Side-chain substitutions in a nanobody against a bacterial DUF5655 protein

Our target is a bacterial protein containing a DUF5655 domain. The site we are looking at spans several strands and their adjoining loops, and it mixes hydrophobic side chains with charged ones.

Here is the target: MSGNGGATAEIESFIAEWAGDTEPMRQWFERFYLQLKELADVELQFAARPGVSYSMRPKHARQKDRDLFAIVDVIDDDPAARWLSVCFYEDMITDPDERGELIPGGLAGSDGYCFDMFEDDEKLAHYLMARIAEAAVSASR

And here is the starting nanobody: QLQLVESGGGLVQAGGSMRLSCAASRNIVAYLVGWHRQAPGKQRELVAKIFKERITYADSVKGRFTISRDNTKNTVYLQMNSLKVEDTAVYYCAAAFHLQDGDYWGQGTQVTVSS

Predicted starting complex, target first:
Amino acid sequence: MSGNGGATAEIESFIAEWAGDTEPMRQWFERFYLQLKELADVELQFAARPGVSYSMRPKHARQKDRDLFAIVDVIDDDPAARWLSVCFYEDMITDPDERGELIPGGLAGSDGYCFDMFEDDEKLAHYLMARIAEAAVSASR
Amino acid sequence: QLQLVESGGGLVQAGGSMRLSCAASRNIVAYLVGWHRQAPGKQRELVAKIFKERITYADSVKGRFTISRDNTKNTVYLQMNSLKVEDTAVYYCAAAFHLQDGDYWGQGTQVTVSS
């Protein structure tokens, strides 16, 4: 864990270099980043895999057995048409609107409970911000 | 751990057709799956990739090759038509899972196009 602010700088550089200042997926990814950055006792990791994904991975300082509480992924199979996937451990969140899908092996070998955002959907984005907050609270206990 | 096994390669005359298969050891719905090839003395290059409903082809194969997926068989196919001598290569299936580091690669299958 040699991240000394390098992950935030790397994430911000990625956002700045993302083509299309007004592209909705870029704007929502930035909103999720700012939400996570402002959480107390949360450290961010960033895994860049051009052509595959750019993965933002928050961990709360109190987590002992898990290395993250969410994954916020930019899917980069087509850099001109990126989309977002936000994944959680199912036991850390609720899904009252039943919008998520269980993806086998989706969280470091554990099943991931994932939400795909293919287009500008403000209601889904705010729903996911609530799930991120919920997961962070779960991780802090 | 995901394992990928290619099959369907062999010798074919120029202008011919061939179908490659990539069988996965588990469900691959969430994976970005691609076909790559490496000709002797050349670097490995992407040929085609598929992720959900999104498909991309290298310019050199557009209109001649078709990638497809059968999720019930955990298999990805590469249909190769109008084959040319320059298509001669070892063809590799690769899969990437956006939620995990690293890629999975098959052993490769040889495709040889004779003139």

Numbering runs sequentially along each chain and follows no antibody scheme. Every structure and binding outcome here is a computer prediction, with nothing measured. We compare each mutant with the incumbent, the best design so far, and its substitutions carry forward only if it does better.

1. We begin with F51S in CDR2 and L99V in CDR3, and predicted binding drops. In the incumbent, F51 rests against the target's I75, D77 and W83, while L99 meets its I71, C87 and G106. The mutant cannot be placed reliably. Both new side chains are smaller, so lost packing is a reasonable guess, though we cannot say which matters more.

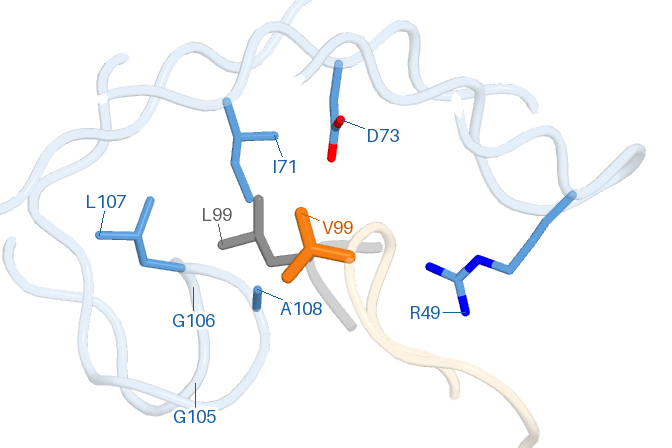
L99V is shown near target I71, G106 and L107, with the old side chain gray, the new one orange and target residues blue. Only one of the repeated predictions is pictured each time, with dashes for its possible hydrogen bonds; the text goes by what most predictions agree on, which may be fewer bonds.

2. According to the model, R54K in CDR2 decreases binding. The arginine lies against target D77 and A81, forming a salt bridge to the first and a hydrogen bond to the backbone of the second. The lysine mutant has no dependable pose. Since lysine keeps the positive charge, the reach and hydrogen bonding of arginine's guanidinium group probably matter too.

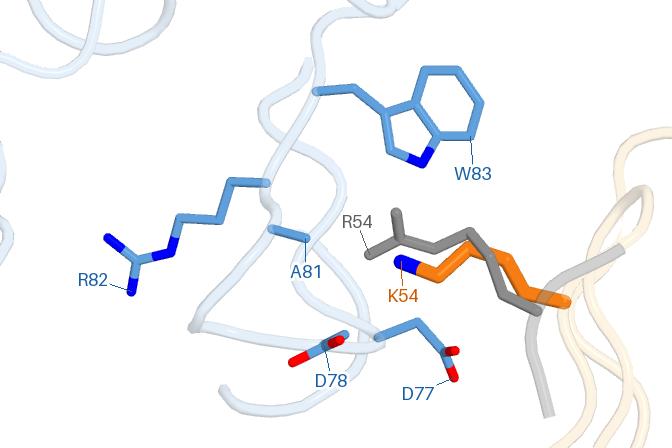
R54K is shown with target D77, A81 and W83.

3. The mutant carrying R54Y and L99I is predicted to bind less tightly than the incumbent. Its placement is uncertain, so we reason from chemistry. Tyrosine cannot replace the salt bridge to target D77, and isoleucine, branching closer to the backbone, may fit target I71 and C87 less well than leucine.

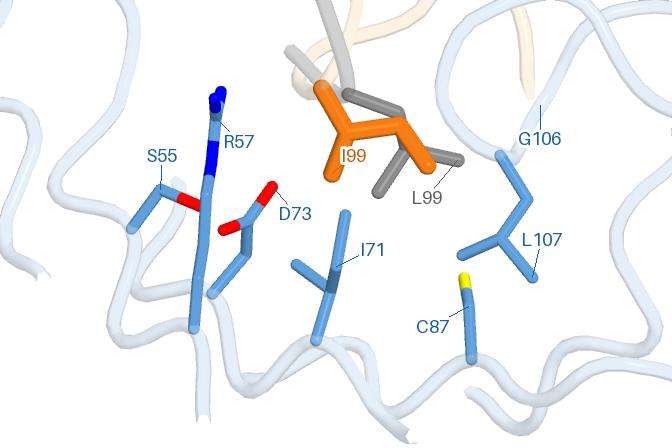
L99I is shown with target I71, C87 and G106.

4. Given L32Y in CDR1 and Q100V in CDR3, computed binding falls. The original L32 touches target V52, and Q100 hydrogen-bonds to the backbone of target G105 and, through its own backbone, to target R49. Tyrosine adds bulk and valine removes a polar group, but without a trustworthy pose the cause stays open.

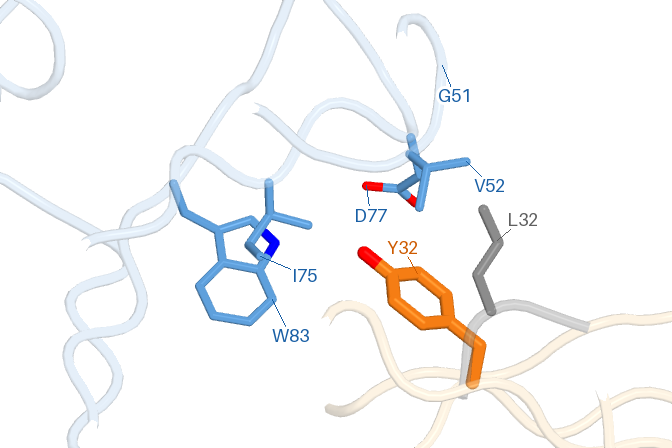
L32Y is shown with target G51, V52 and D77.

5. In the model, H98N in CDR3 weakens binding. The histidine sits against target D73 and I75, with its backbone bonded to target S53. We get no clear placement for the mutant. Asparagine can still form hydrogen bonds, but it may be too small to stand in for the ring.

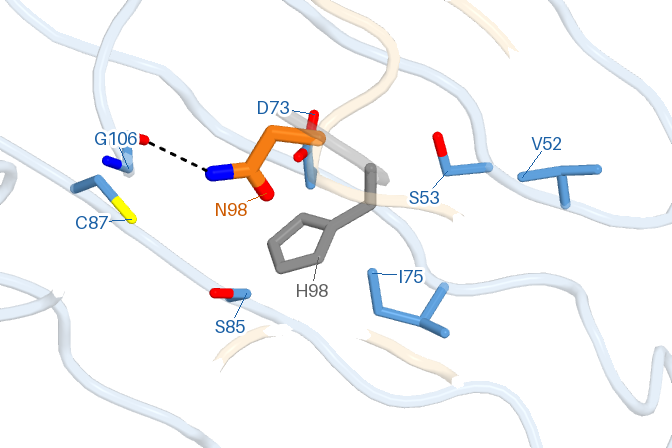
H98N is shown with target S53, D73 and I75.

6. With R54E and H98F, the complex is expected to be looser than the incumbent's, and its geometry is unresolved. Glutamate would bring a negative charge toward target D77, where arginine makes a salt bridge. Phenylalanine keeps a ring but offers target D73 no polar partner. Either could be costly.

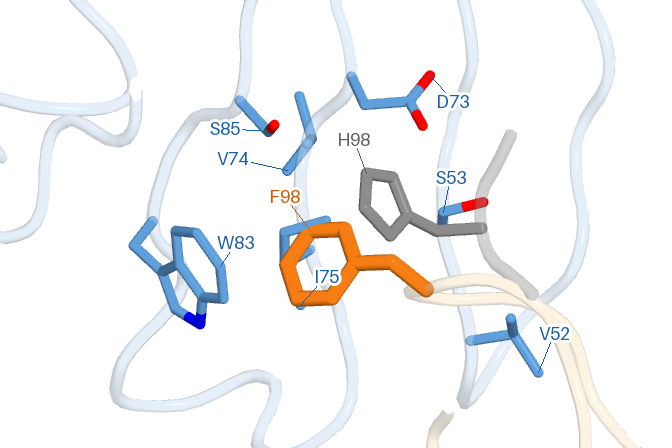
H98F is shown near target D73, I75 and S85, with the mutant overlaid on the incumbent's pose.

7. Next come Q100R and D101T, neighbors in CDR3, and predicted binding declines. The binder's D101 forms a salt bridge with target R57, which threonine cannot do, and the new arginine would add positive charge near target R49. A charge mismatch is plausible, although no reliable structure backs it up.

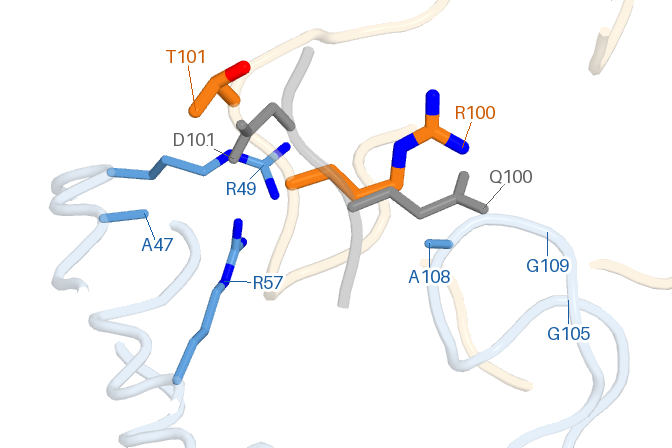
Q100R and D101T are shown near target R49, R57 and G105, with the mutant overlaid on the incumbent's pose.

8. The model says that R54L with H98Y reduces binding, and it settles on no convincing arrangement. Leucine cannot make arginine's polar bonds to target D77 and A81, and tyrosine may be too long for histidine's place beside target D73 and I75. The starting design is still our incumbent.

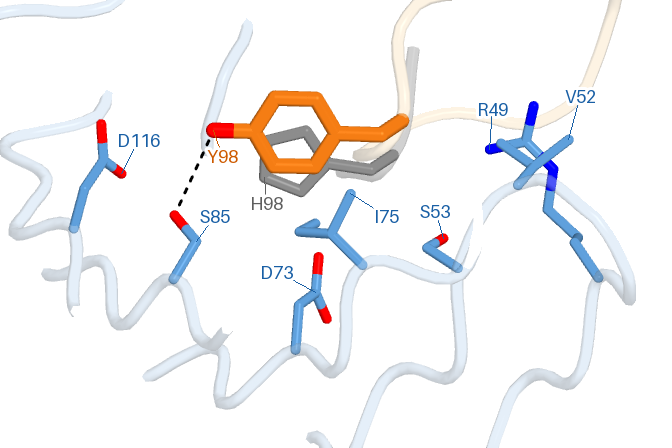
H98Y is shown with target D73, I75 and S85.

9. The mutant with A30N in CDR1 and Q100E in CDR3 is predicted to bind far more tightly than the incumbent. Binder residue 30 only grazes target I103, before and after. E100 keeps its backbone hydrogen bond to target R49 but gives up the bond to target G105, and the binder's F97 leaves target G106. These contacts do not explain the gain. Glutamate may suit the positive charge of nearby R49, but we cannot separate the substitutions. Both carry forward.

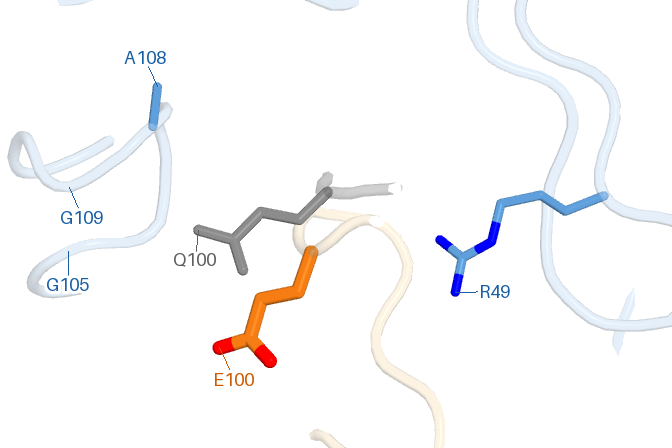
Q100E is shown with target R49, G105 and A108.

10. Add T56I in CDR2, and modelled binding rises. Threonine has no lasting contact with the target, whereas isoleucine lies against target D78. The larger, nonpolar side chain presumably extends the interface by covering the carbon portion of that loop residue. Meanwhile F51 loses touch with target I75 and D77, and R54 stops packing against target A81. T56I joins the incumbent.

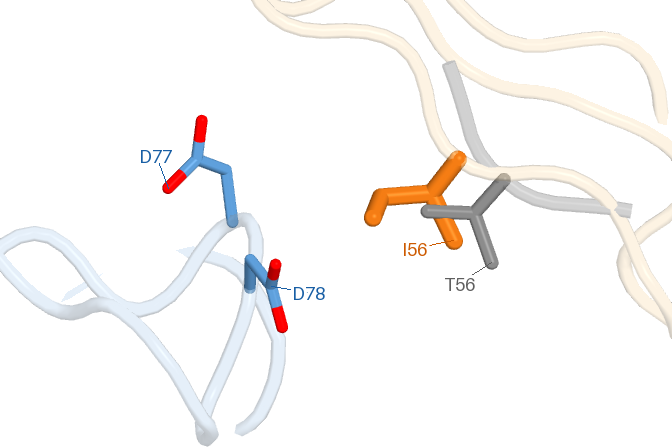
T56I is shown with target D77 and D78.

11. According to the model, F51L in CDR2 with A96L in CDR3 greatly decreases binding. L51 keeps target W83 and adds D77, L96 meets target V52 as alanine does, and H98 gains a hydrogen bond to target S85. However, the binder's G102 loses its backbone bond to target R49. Perhaps the bulk at position 96 displaces CDR3, though L51 may share the blame.

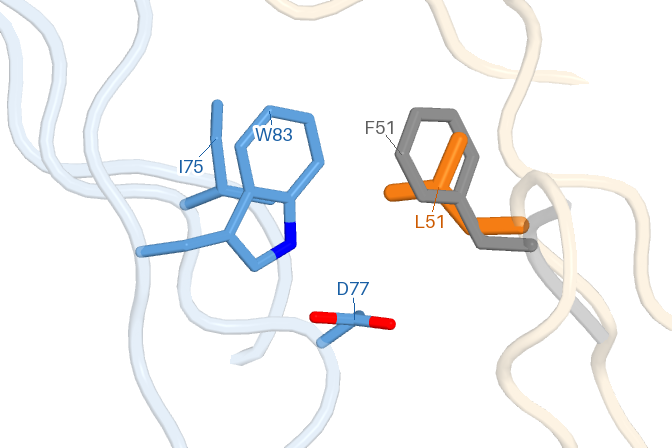
F51L is shown with target I75, D77 and W83.

12. The G102W mutant is expected to bind far less tightly than the incumbent. This CDR3 glycine bonds to target R49 through its backbone, and with tryptophan there the nanobody finds no well-defined position. Glycine allows backbone angles that other residues disfavor, so the loop may need that freedom, or simply lack room for a large ring.

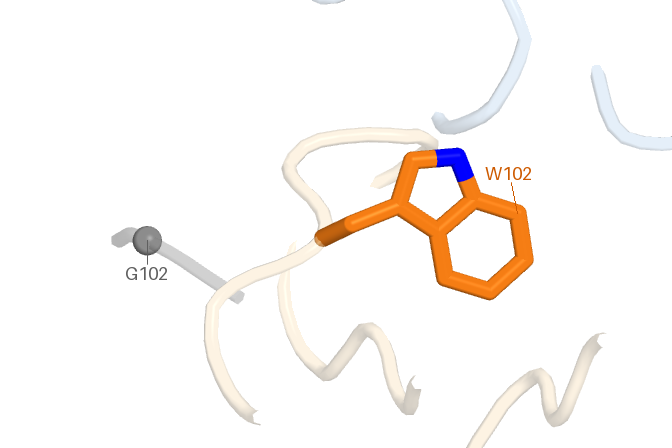
G102W is shown with the mutant overlaid on the incumbent's pose and no target residue near enough to draw.

13. With R54H, predicted binding drops steeply. In this incumbent the arginine lies along target D77 and W83, pairs its charge with D77 and bonds to the backbone of target A81. Histidine merely brushes D77. Being shorter and mostly neutral, it apparently supplies neither the reach nor the charge.

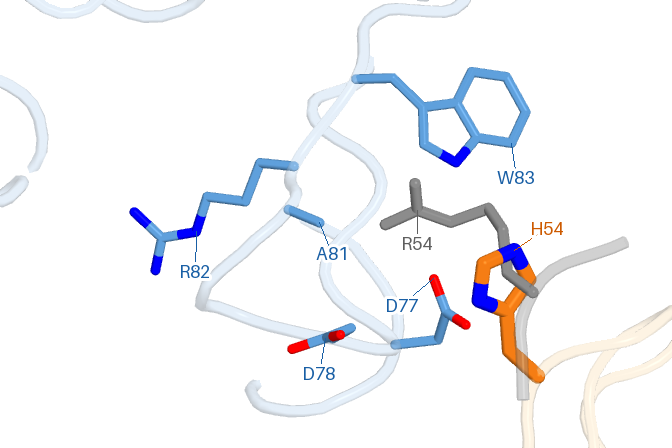
R54H is shown with target D77, A81 and W83.

14. In the model, F51A in CDR2 with F97L in CDR3 sharply weakens binding. Alanine no longer reaches target W83. F97 packs against target I103 and makes a backbone bond to target R49, while leucine retains only a faint touch on I103. The pose also shifts, undoing R54's packing against target D77, L99's against target I71, and G102's bond to R49. Removing both rings seems to unseat both loops.

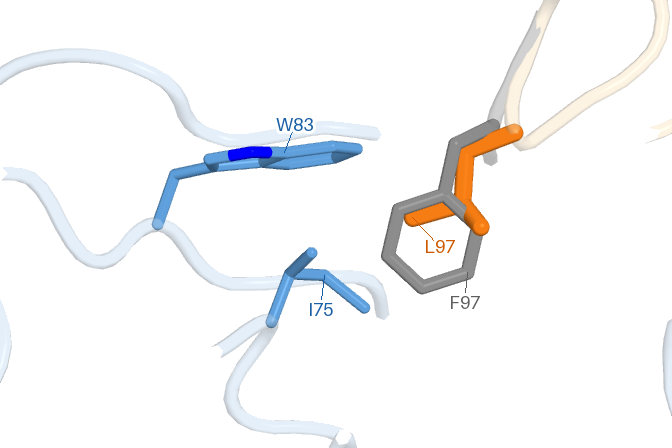
F97L is shown with target I75 and W83, the old binder being overlaid on the new pose.

15. The F51Y mutant is predicted to bind about as tightly as the incumbent. Tyrosine keeps target W83 and adds I75 and D77, and the binder's K52 also comes to rest on W83. The hydroxyl appears to be tolerated, but extra contacts need not improve a design. The incumbent stays.

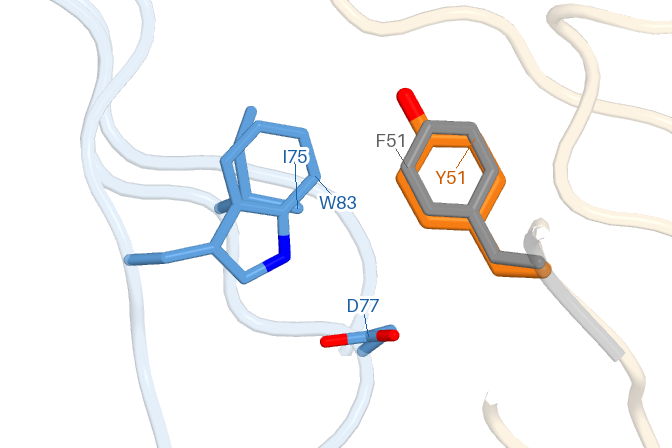
F51Y is shown with target I75, D77 and W83.

16. Given F51I in CDR2 and D103E in CDR3, computed binding rises. I51 keeps target W83 and adds D77, while E103 trades aspartate's salt bridge to target R49 for glancing contact with R49 and V52. The binder's R54 stops packing against D77, but its K52 now lies on target W83 and F118 and gains a salt bridge to target E101. That better seating of the lysine may be the benefit, whichever substitution causes it. Both carry forward.

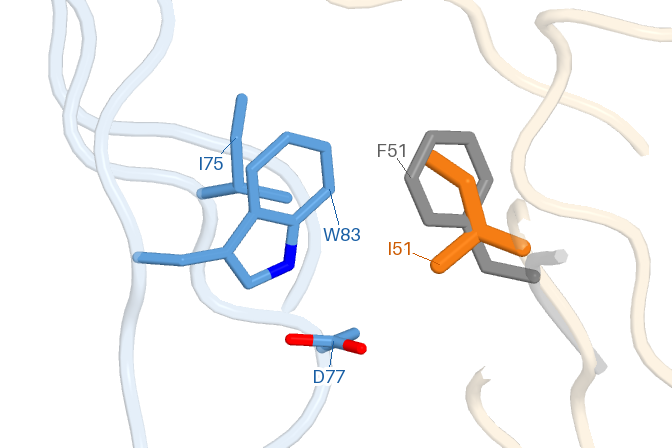
F51I is shown with target I75, D77 and W83.

17. The model finds that K52R in CDR2 with A96S in CDR3 greatly reduces binding. Arginine preserves lysine's packing against target W83 and F118 and its salt bridge to target D116, but loses the bridge to target E101. Serine still meets target V52, now putting a hydroxyl beside a hydrophobic group. Either could hurt, though the contact changes look small for so large a loss.

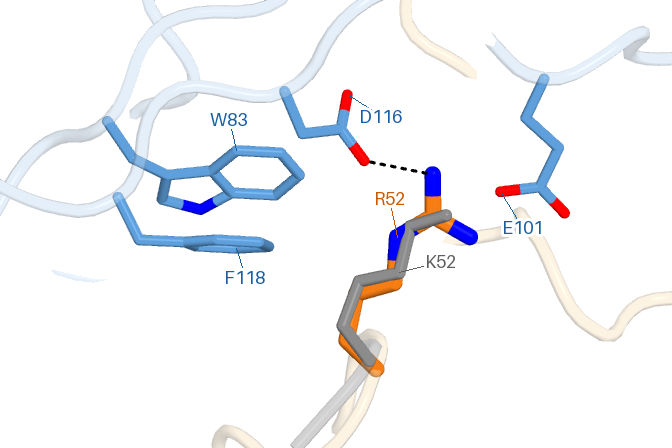
K52R is shown with target W83, E101, D116 and F118.

18. With L32S in CDR1 and I51R in CDR2, the complex is predicted to be much looser than the incumbent's. Serine replaces leucine's light contacts with a hydrogen bond to target D77, and the binder's K49 gains a salt bridge there. But R51 keeps only target W83, K52 comes off target W83 and F118, and R54 loses its bridge to D77. Another positive charge may disrupt an already basic CDR2.

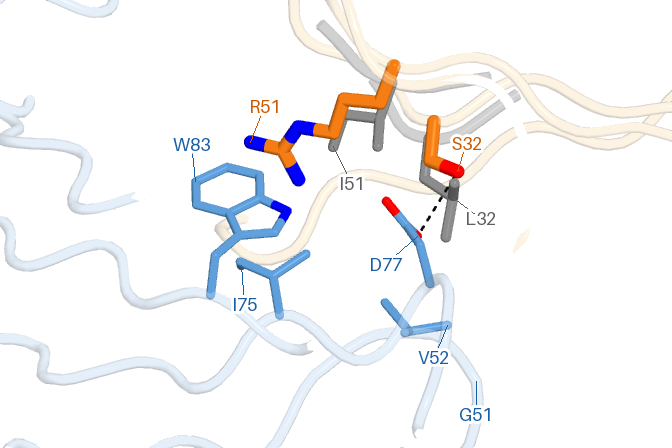
I51R and L32S are shown with target V52, D77 and W83.

The best design overall is therefore mutant 16, carrying A30N, F51I, T56I, Q100E and D103E. Its interface is modelled with confidence, and its predicted binding is far better than the starting nanobody's.

Here is its sequence: QLQLVESGGGLVQAGGSMRLSCAASRNIVNYLVGWHRQAPGKQRELVAKIIKERIIYADSVKGRFTISRDNTKNTVYLQMNSLKVEDTAVYYCAAAFHLEDGEYWGQGTQVTVSS

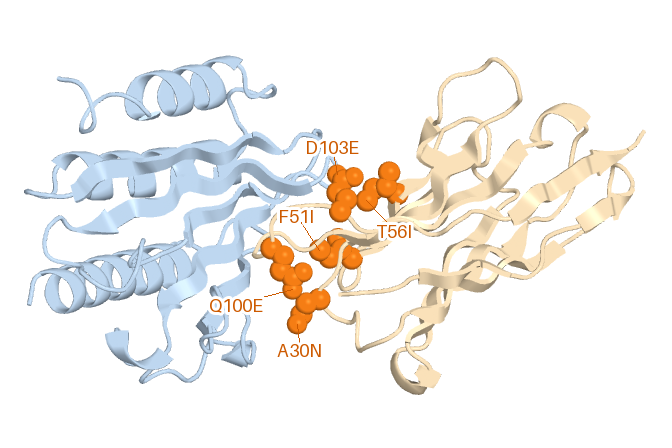
The final complex is shown with the target pale blue, the binder pale orange and the side chains that differ from the start as orange spheres.

So what does this target want? In CDR2, the predictions favor precisely placed positive charges: R54 reaching target D77 and the backbone of A81, and K52 lying across target W83 and F118 to meet its E101 and D116. Beside them they favor isoleucine at binder position 56, against target D78, and a sizeable, largely nonpolar side chain at 51, against W83. Phenylalanine and tyrosine serve about equally there, and isoleucine does well alongside D103E, although leucine fares badly alongside A96L.

In CDR3, the predictions favor a small A96 against target V52, an aromatic F97 against target I103, the polar ring of H98 bonding to target D73 and S85, and a hydrophobic L99 among target I71, C87 and L107. The backbones of binder residues 97, 100 and 102 hold target R49, with glycine preferred at 102 and glutamate at 100, the latter judged only together with A30N.

The predictions argue most directly against replacing the binder's R54, even with lysine, shrinking its H98, or putting bulk at 102. Paired substitutions also caution against a tiny or positive residue at 51, a larger or polar one at 96, and a more positive CDR3 facing the target's arginines.